A binder for this site on the group 2 truncated hemoglobin GlbO, from Actinomycetota, has to deal with mixed chemistry. Aromatic and aliphatic side chains lie among charged and polar groups on helices and loops, and covering the greasy parts risks cutting the polar ones off from water without giving them a partner.

Target sequence: MPSDPNSFYDAVGGADTFHRIVSRFYEQVADDEILRPLYPDDDMEGAETRLRMFLEQYWGGPRTYSDQRGHPRLRMRHNPFRIGPLERDAWLRCMHTAVAEIDGSTLDDEHRKALLDYLEMAAQSMMNSPF

Starting nanobody (VHH): QVQLQESGGGLVQAGGSLRLSCAASGRTSYIIAQGWFRQAPGKEREFVAAIILIFGKTNYADSVKGRFTISRDNAKNTVYLQMNSLKPEDTAVYYCAAKSPDESLGPSYYWGQGTQVTVSS

A model of the two together, with the target as the first chain:
């Protein structure tokens, strides 16, 4: 489905920008000692797809199916999800790095601030919650 | 505000399957996690499964891993819980939950009314 032509999504380069941000984020997650254990080995692509489609939709992009089923794995890892300051800070560090790689001609100062402010609020909102 | 509507509960024999649905409406673009909790009579409400959207991660309670699968249709803002190999101890009211950021008071939590799942031996 086409996105809203006046949306934030279109203004910042649409799918290409979100793919770059999320791909670069998950490249960092793969080697991050704090974040990596949160993800099953066989669900990293699923996690990337779910986050990318969520962010695209939030910022006005097309509404598309993400993976409708989580990975149907026996005995996955596995802990109840817990986000403390270490996980929040690592998540934000990886996101800040990924967003910084988008140049200002694509993601201007106003849109960059809006995106980062949302990511900071969202990460903070997940802290200390079993859900 | 977010409103959550569960469906799909019912009576099933042990070993059977059920699929629960939870449709979210209202300010759904702000939802950053959706999931399921359950409460058996006389027990505390316990976590079952969640999709943590901002992390792209799914989580499961140990007691349901390998038997339950959570998934989400982003276009419909609907979360599903596929429950296979059901056991009598899975009998409970299942509640859908959603979490959103809150600008000034911390995150907001939203709950559905619950749907009864009864697993007979």
């Amino acid at each position: 489905m086409p996105s809203d032509p006046n949306s934030f999504y279109d203004a910042v380069g649409g799918a290409d920008t979100f793919h770059r941000i999320v791909s670069r984020f998950y490249e960092q997650v793969a080697d991050d000692e704090i974040l990596r254990p949160l993800y099953p080995d066989d669900d990293m692509e699923g996690a990337e797809t779910r986050l990318r489609m969520f962010l695209e939709q939030y910022w006005g992009g097309p509404r598309t199916y993400s993976d409708q089923r989580g990975h149907p794995r026996l005995r996955m890892r596995h802990n109840p999800f817990r986000i403390g300051p270490l996980e929040r800070d690592a998540w934000l560090r990886c996101m800040h790095t990924a967003v910084a790689e988008i140049d200002g001609s694509t993601l201007d100062d106003e849109h960059r601030k809006a995106l980062l402010d949302y990511l900071e609020m969202a990460a903070q909102s997940m802290m200390n919650s079993p859900f | 505000q977010v409103q959550l509507q569960e469906s799909g509960g019912g009576l099933v024999q042990a070993g059977g399957s059920l699929r629960l649905s939870c449709a979210a409406s209202g300010r759904t673009s702000y939802i950053i996690a959706q999931g399921w909790f359950r409460q058996a009579p006389g027990k505390e409400r316990e976590f079952v499964a969640a999709i943590i959207l901002i992390f792209g991660k799914t989580n499961y309670a140990d007691s349901v891993k390998g038997r339950f699968t959570i998934s989400r249709d982003n276009a419909k803002n609907t979360v599903y819980l596929q429950m296979n190999s059901l056991k009598p101890e899975d009998t409970a009211v299942y509640y859908c939950a959603a979490k959103s950021p809150d600008e000034s008071l911390g995150p907001s939590y939203y709950w559905g009314q619950g749907t009864q799942v009864t697993v007979s031996s």

Residues are numbered sequentially along each chain, not by an antibody scheme. All structures and outcomes here were computed, and none was measured in a lab. Each trial edited the working design, meaning the best one so far, and was compared with it.

## Trial 1: Tyr30Gly

Owing to Tyr30Gly, the complex was predicted to strengthen. Tyr30, in CDR1, had only grazed target Tyr58, and glycine did the same, so the contacts don't explain the gain. Possibly the loop settled more easily without a bulky ring that contributed little. Gly30 entered the working design.

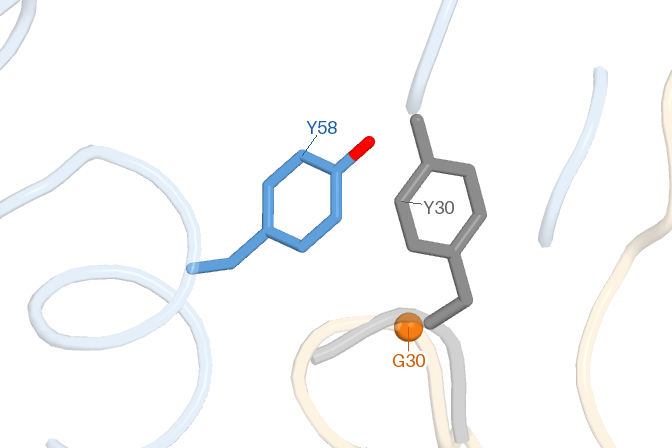
Tyr30Gly near target Tyr58, with the old side chain in gray, the new one in orange and target residues in blue. In every panel, a dashed line is a polar contact in that particular model; the text counts only contacts that most of the models share.

## Trial 2: Thr58Ile

Our calculations indicated that Thr58Ile favored complex formation. The CDR2 threonine had merely brushed target Asp43, Arg50 and Met76, whereas isoleucine settled against Arg50 and Gly70. Arginine has a hydrocarbon stem below its charged tip, which plausibly suits a nonpolar neighbor. Elsewhere, binder Arg72 gained a backbone hydrogen bond with target Gln68, while binder Lys99 lost its bond to the target Ser125 backbone. Ile58 was carried forward.

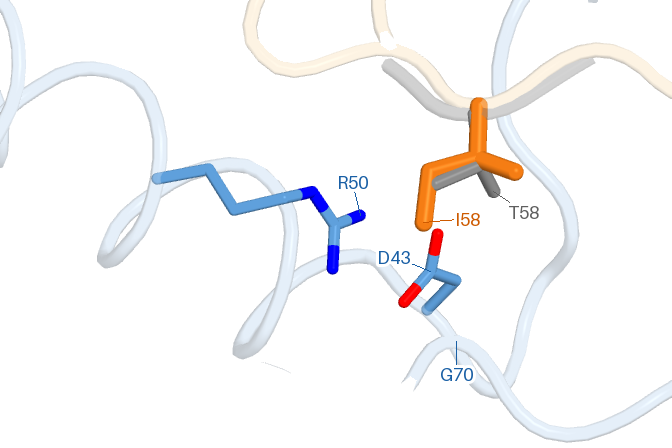
Thr58Ile with target Asp43, Arg50 and Gly70.

## Trial 3: Pro107Trp

In the Pro107Trp variant, the binder's predicted hold on the target was weaker. Pro107, in CDR3, had no lasting target contact in the working design. Tryptophan reached target Ala122 and Ser125, and binder Lys99 regained its bond to the Ser125 backbone. Those additions don't account for a loss, but proline restricts the backbone and may have been shaping the loop. Pro107 stayed.

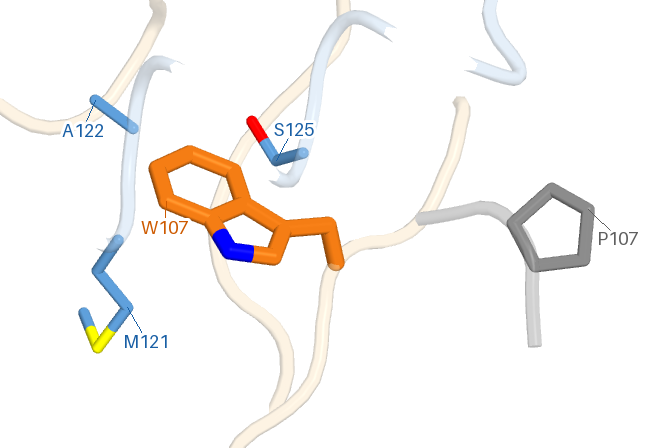
Pro107Trp with target Met121, Ala122 and Ser125, the earlier binder laid onto the new pose.

## Trial 4: Gly35Ile

Once Gly35Ile was introduced, the modelled interaction weakened. At the end of CDR1, isoleucine pressed against target Phe131, which glycine had hardly reached. However, binder Ala97 lost its own contact with that ring, and the backbone bond from binder Arg72 to target Gln68 disappeared. The branched side chain probably intruded on space that Phe131 was already using. The edit was dropped.

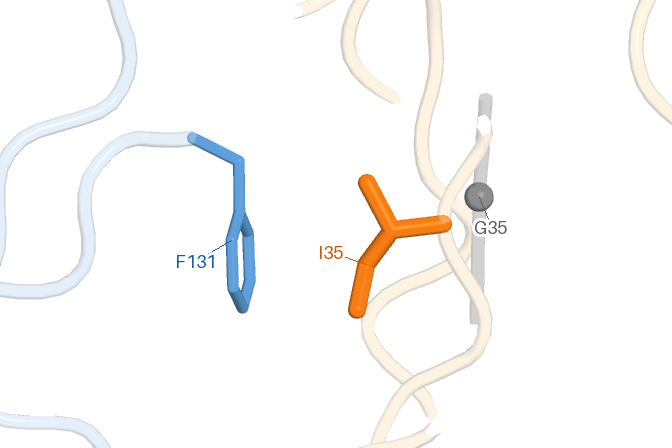
Gly35Ile beside target Phe131.

## Trial 5: Gly56Asp

With Gly56Asp, the complex was predicted to weaken. Gly56, in CDR2, had hydrogen-bonded to target Arg50 through its backbone. Aspartate formed a salt bridge with that arginine instead and touched target Ala47, but the pose shifted. Binder Phe55 lost its backbone bonds to target Tyr26 and Tyr39, and binder Ile58 came off Arg50. The charge pair apparently could not make up for disturbing the loop, so Gly56 stayed.

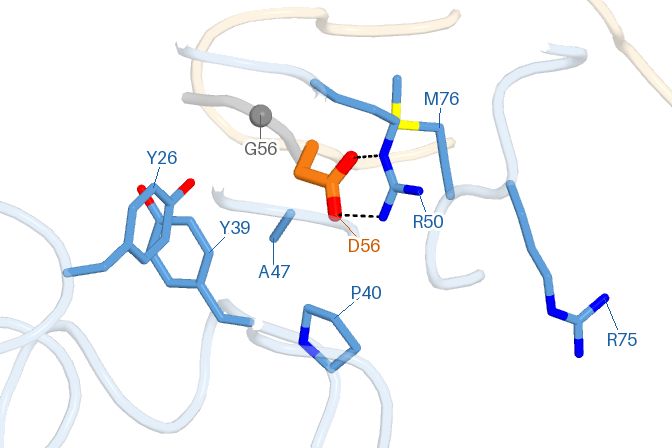
Gly56Asp among target Tyr26, Tyr39, Ala47 and Arg50.

## Trial 6: Ile32Leu

The calculations indicated that Ile32Leu favored binding. In CDR1, isoleucine had rested on target Met126, and leucine reached both Met126 and Ala122. The two are isomers, but leucine branches farther from the backbone, which likely fitted this nonpolar helix face better. Binder Asn59 also gained contact with target Pro80, and binder Lys65 bonded to the target His78 backbone, although binder Phe55 left target Leu38. Leu32 joined the working design.

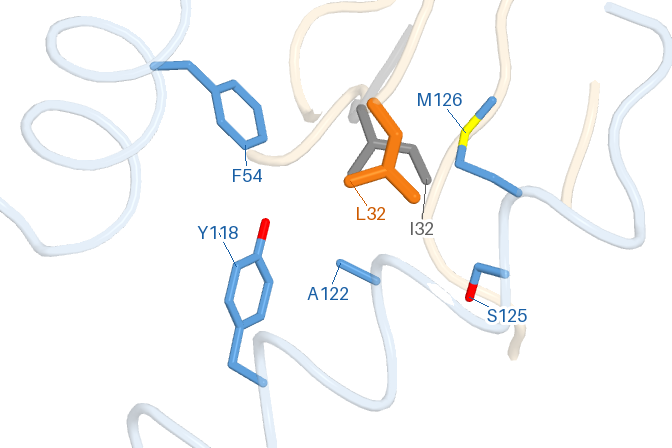
Ile32Leu with target Phe54, Tyr118, Ala122, Ser125 and Met126.

## Trial 7: Gly56Leu

In the Gly56Leu variant, the predicted hold was far weaker. Glycine had offered a backbone bond to target Arg50, but the leucine variant could not be placed reliably, so its contacts are unknown. Taken with the aspartate result, this suggests that the position has little room for a side chain, or needs a backbone shape that glycine adopts most easily. Gly56 was retained.

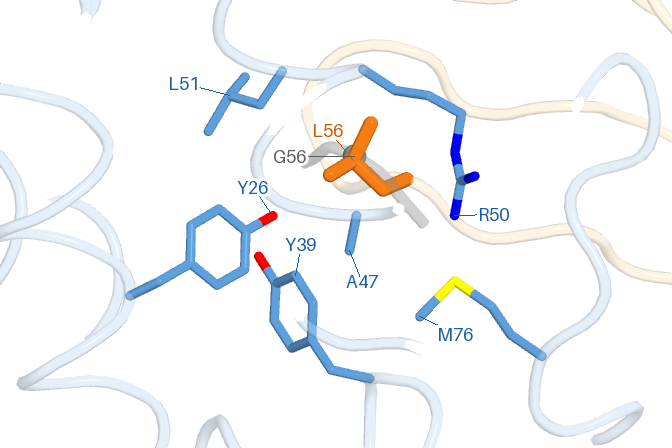
Gly56Leu with target Tyr26, Tyr39, Ala47, Arg50 and Leu51.

## Trial 8: Ile58Leu

After Ile58Leu, the computed interaction persisted essentially unaltered. Leucine lay against target Arg50 as isoleucine had, so the exact branching seemed unimportant here. Peripheral contacts were traded: binder Asn59 left target Pro80 for a bond to the Phe131 backbone, and binder Lys65 lost its bond to target His78. Evidently these could change at little net cost. The working design kept Ile58.

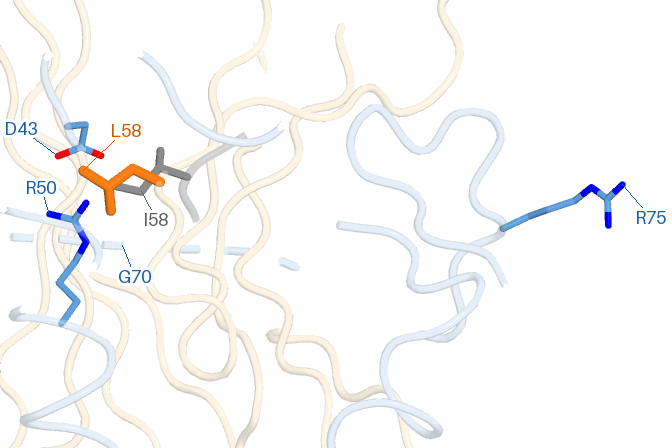
Ile58Leu with target Asp43, Arg50, Gly70 and Arg75.

## Trial 9: Phe55His

Owing to Phe55His, the modelled complex weakened sharply. Phe55, in CDR2, had nestled against target Ile83 and Trp91 while its backbone bonded to target Tyr26 and Tyr39. Histidine preserved those bonds and the Trp91 contact but lost Ile83, and binder Phe47 came away from target Phe131. A smaller, more polar ring was probably a poor match for this hydrophobic pocket, even with the backbone bonds intact. Phe55 stayed.

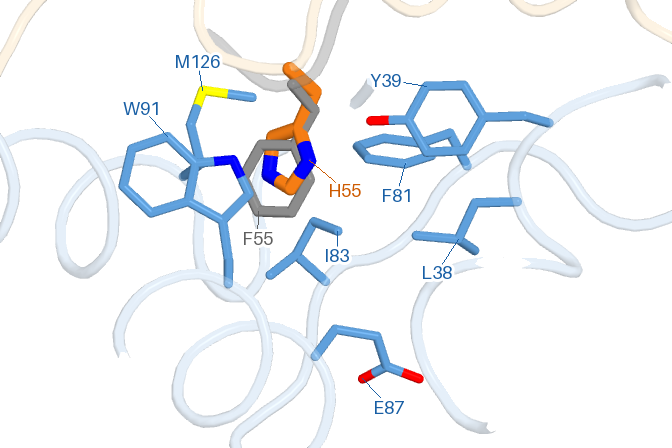
Phe55His among target Leu38, Tyr39, Ile83, Trp91 and Met126.

## Trial 10: Leu53Trp

Our calculations indicated that Leu53Trp was roughly neutral toward complex formation. The CDR2 leucine had leaned on target Phe54, and tryptophan kept that contact while extending to target Arg50. Binder Lys99 meanwhile lost its bond to the target Asn128 backbone. There was apparently room for a large ring here, but no net reward for it. Leu53 remained.

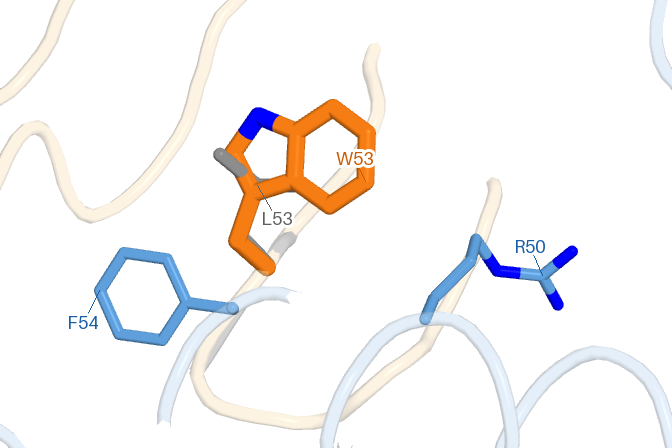
Leu53Trp beside target Arg50 and Phe54.

## Trial 11: Ala33Leu

The Ala33Leu variant had a much weaker predicted hold on the target. Alanine, in CDR1, had touched both target Met126 and Phe131, while leucine kept only Phe131. Binder Ala50 and Ile52 also lost that ring, and binder Phe37 lost target Pro130. As at position 35, extra bulk seems to have unseated the target's C-terminal end from its place on the nanobody. The edit was discarded.

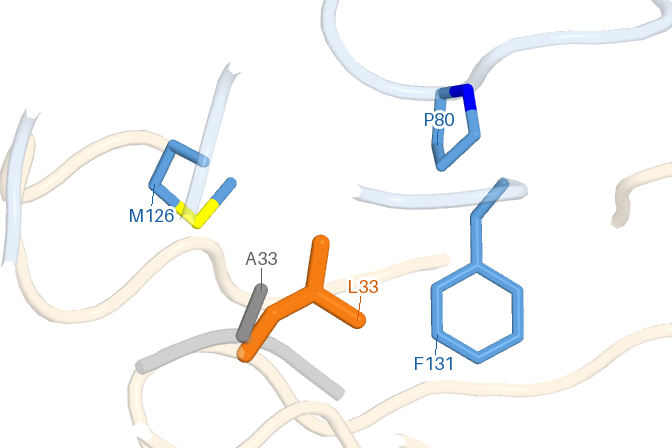
Ala33Leu with target Pro80, Met126 and Phe131.

## Trial 12: Ile58Gln

Once Ile58Gln was introduced, the predicted interaction weakened greatly. Glutamine stayed against target Arg50 and even added a hydrogen bond to it, while binder Phe37 and Asn59 lost target Pro130 and Pro80, respectively. A new hydrogen bond has to pay for the water it displaces, and this one may not have. With isoleucine and leucine ahead of both threonine and glutamine, nonpolar character looked like the deciding property. Ile58 stayed.

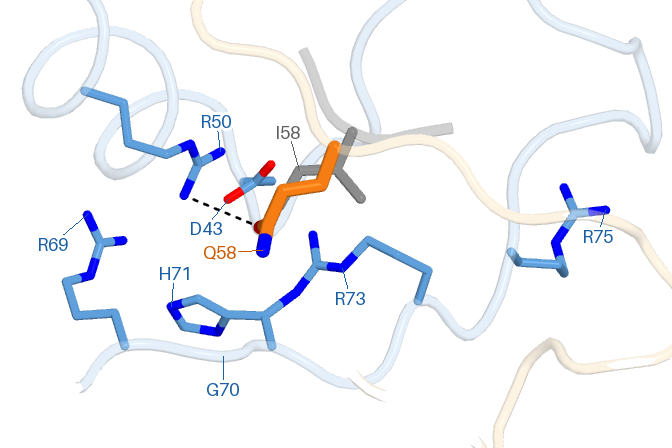
Ile58Gln with target Asp43, Arg50, Arg69 and Gly70.

## Trial 13: Leu32Val

With Leu32Val, the complex was computed to weaken severely. Leucine had sat firmly on target Ala122 and Met126, but valine only skimmed them and the nearby Phe54, Tyr118 and Ser125. Binder Lys99 also lost its contacts with target Asn128 and Ser129. Valine is shorter and, like isoleucine, branches next to the backbone, so all three residues fit the idea that this position needs nonpolar bulk farther out. Leu32 was kept.

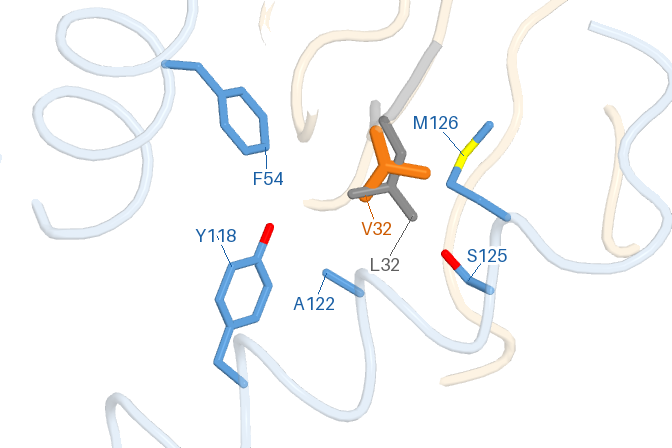
Leu32Val facing target Phe54, Tyr118, Ala122, Ser125 and Met126.

## Trial 14: Lys57Trp

The calculations indicated that Lys57Trp disfavored complex formation. The CDR2 lysine had lain along target Leu38 and hydrogen-bonded to its backbone. Tryptophan spread over target Leu38, Tyr39 and Ile83 but gave up that bond. Neighboring Phe55 in the binder lost its backbone bond to Tyr39, and binder Ala33 lost target Met126. Broader hydrophobic coverage apparently did not repay these losses, and Lys57 remained.

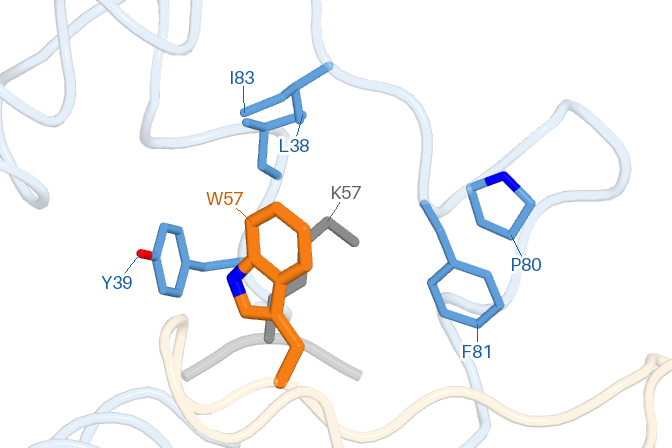
Lys57Trp with target Leu38, Tyr39, Phe81 and Ile83.

## Trial 15: Asn59Leu

In the Asn59Leu variant, the modelled hold was weaker. Asparagine, in CDR2, had touched target Pro80. Leucine switched to target Phe81, which binder Ile52, Phe55 and Lys57 now contacted too, while binder Lys65 lost its bond to target His78. These changes don't clearly explain the result, since that bond had also vanished in the neutral Ile58Leu trial. Asn59 stayed.

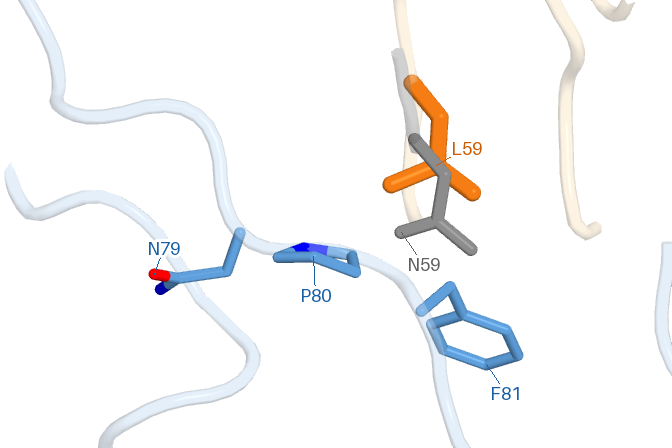
Asn59Leu near target Asn79, Pro80 and Phe81.

## Trial 16: Phe55Asn

After Phe55Asn, the predicted interaction became far weaker. No dependable arrangement of the complex emerged, so asparagine's contacts cannot be described. A short amide would be expected to fill little of the space that phenylalanine had occupied against target Ile83 and Trp91, while bringing polar atoms into greasy surroundings. The edit was rejected.

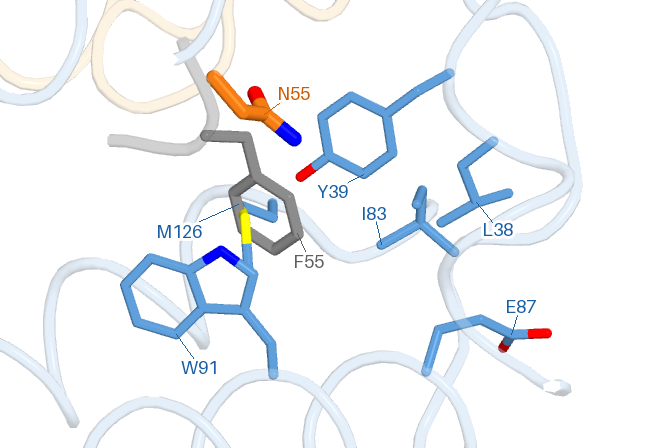
Phe55Asn with target Leu38, Tyr39, Ile83, Glu87 and Trp91.

## Trial 17: Phe55Lys

Owing to Phe55Lys, the complex was predicted to weaken drastically, and again its geometry was too uncertain to interpret. Lysine has a long hydrocarbon stem, but it lacks a flat face for target Trp91 and carries a charge that is costly to bury. All three replacements were more polar than phenylalanine, consistent with a pocket that prefers a large hydrophobic group. Phe55 was retained.

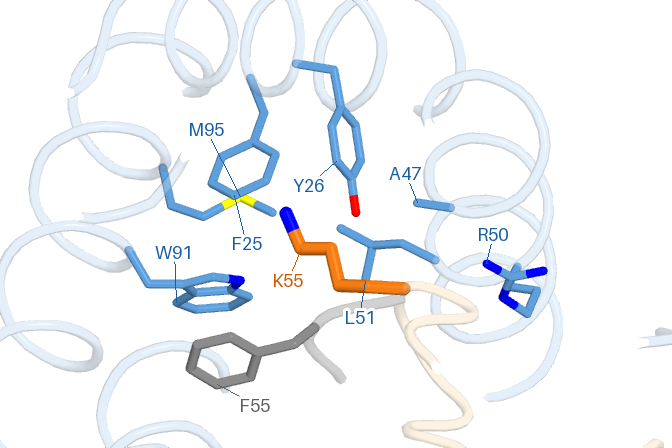
Phe55Lys with target Phe25, Tyr26, Leu51 and Trp91, the variant laid onto the earlier design's pose.

## Trial 18: Asp102Gln

Our calculations indicated that Asp102Gln disfavored binding. The CDR3 aspartate had fitted against target Ser125 and Asn128, bonding to Asn128 through its side chain and to Ser125 through its backbone. Glutamine kept only the backbone bond. The shorter carboxylate probably suited this polar patch better, although length and charge changed together and their effects cannot be separated. Asp102 stayed.

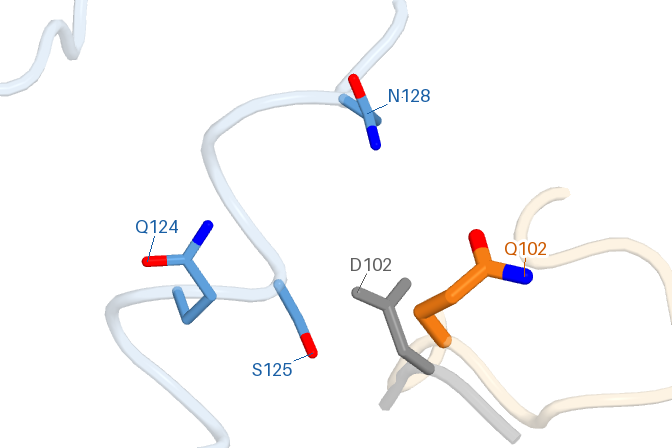
Asp102Gln beside target Gln124, Ser125 and Asn128.

## The final design

The best design carried Tyr30Gly + Thr58Ile + Ile32Leu. It was predicted to bind far better than the starting nanobody, with a confidently modelled interface.

Final sequence: QVQLQESGGGLVQAGGSLRLSCAASGRTSGILAQGWFRQAPGKEREFVAAIILIFGKINYADSVKGRFTISRDNAKNTVYLQMNSLKPEDTAVYYCAAKSPDESLGPSYYWGQGTQVTVSS

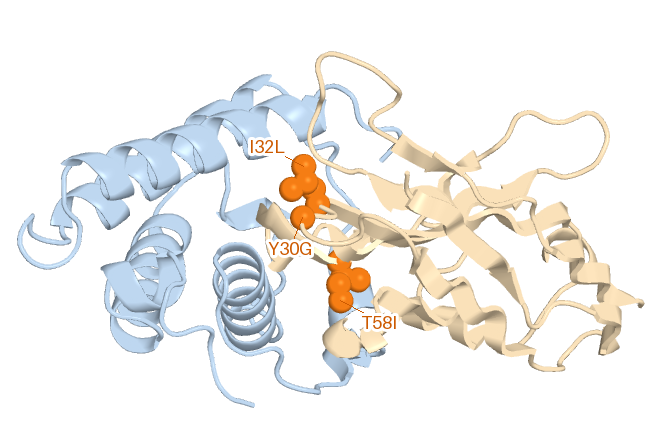
The whole final complex, with the target in pale blue, the binder in pale orange and the side chains that differ from the start as orange spheres.

The predictions favored a CDR2 built around binder Phe55, with its ring against target Ile83 and Trp91 and its backbone bonded to target Tyr26 and Tyr39. Binder Ile54, never varied, covered the adjoining hydrophobic surface. Next came glycine at 56, lysine at 57 for the target Leu38 backbone, and isoleucine or leucine at 58 against target Arg50. Position 53 accepted leucine or tryptophan, and asparagine beat leucine at 59.

In CDR1, they favored leucine at 32 to reach target Ala122 and Met126, small residues at 33 and 35 to leave room for target Phe131, and glycine over tyrosine at 30. In CDR3, they preferred Asp102 for target Ser125 and Asn128, and proline over tryptophan at 107.

The things to avoid, by these predictions, were polar replacements at 55 and 58, a side chain at 56, a short one at 32 and added bulk around target Phe131. A new salt bridge, hydrogen bond or large ring was no guarantee of a predicted gain, especially when it came at the expense of contacts already in place.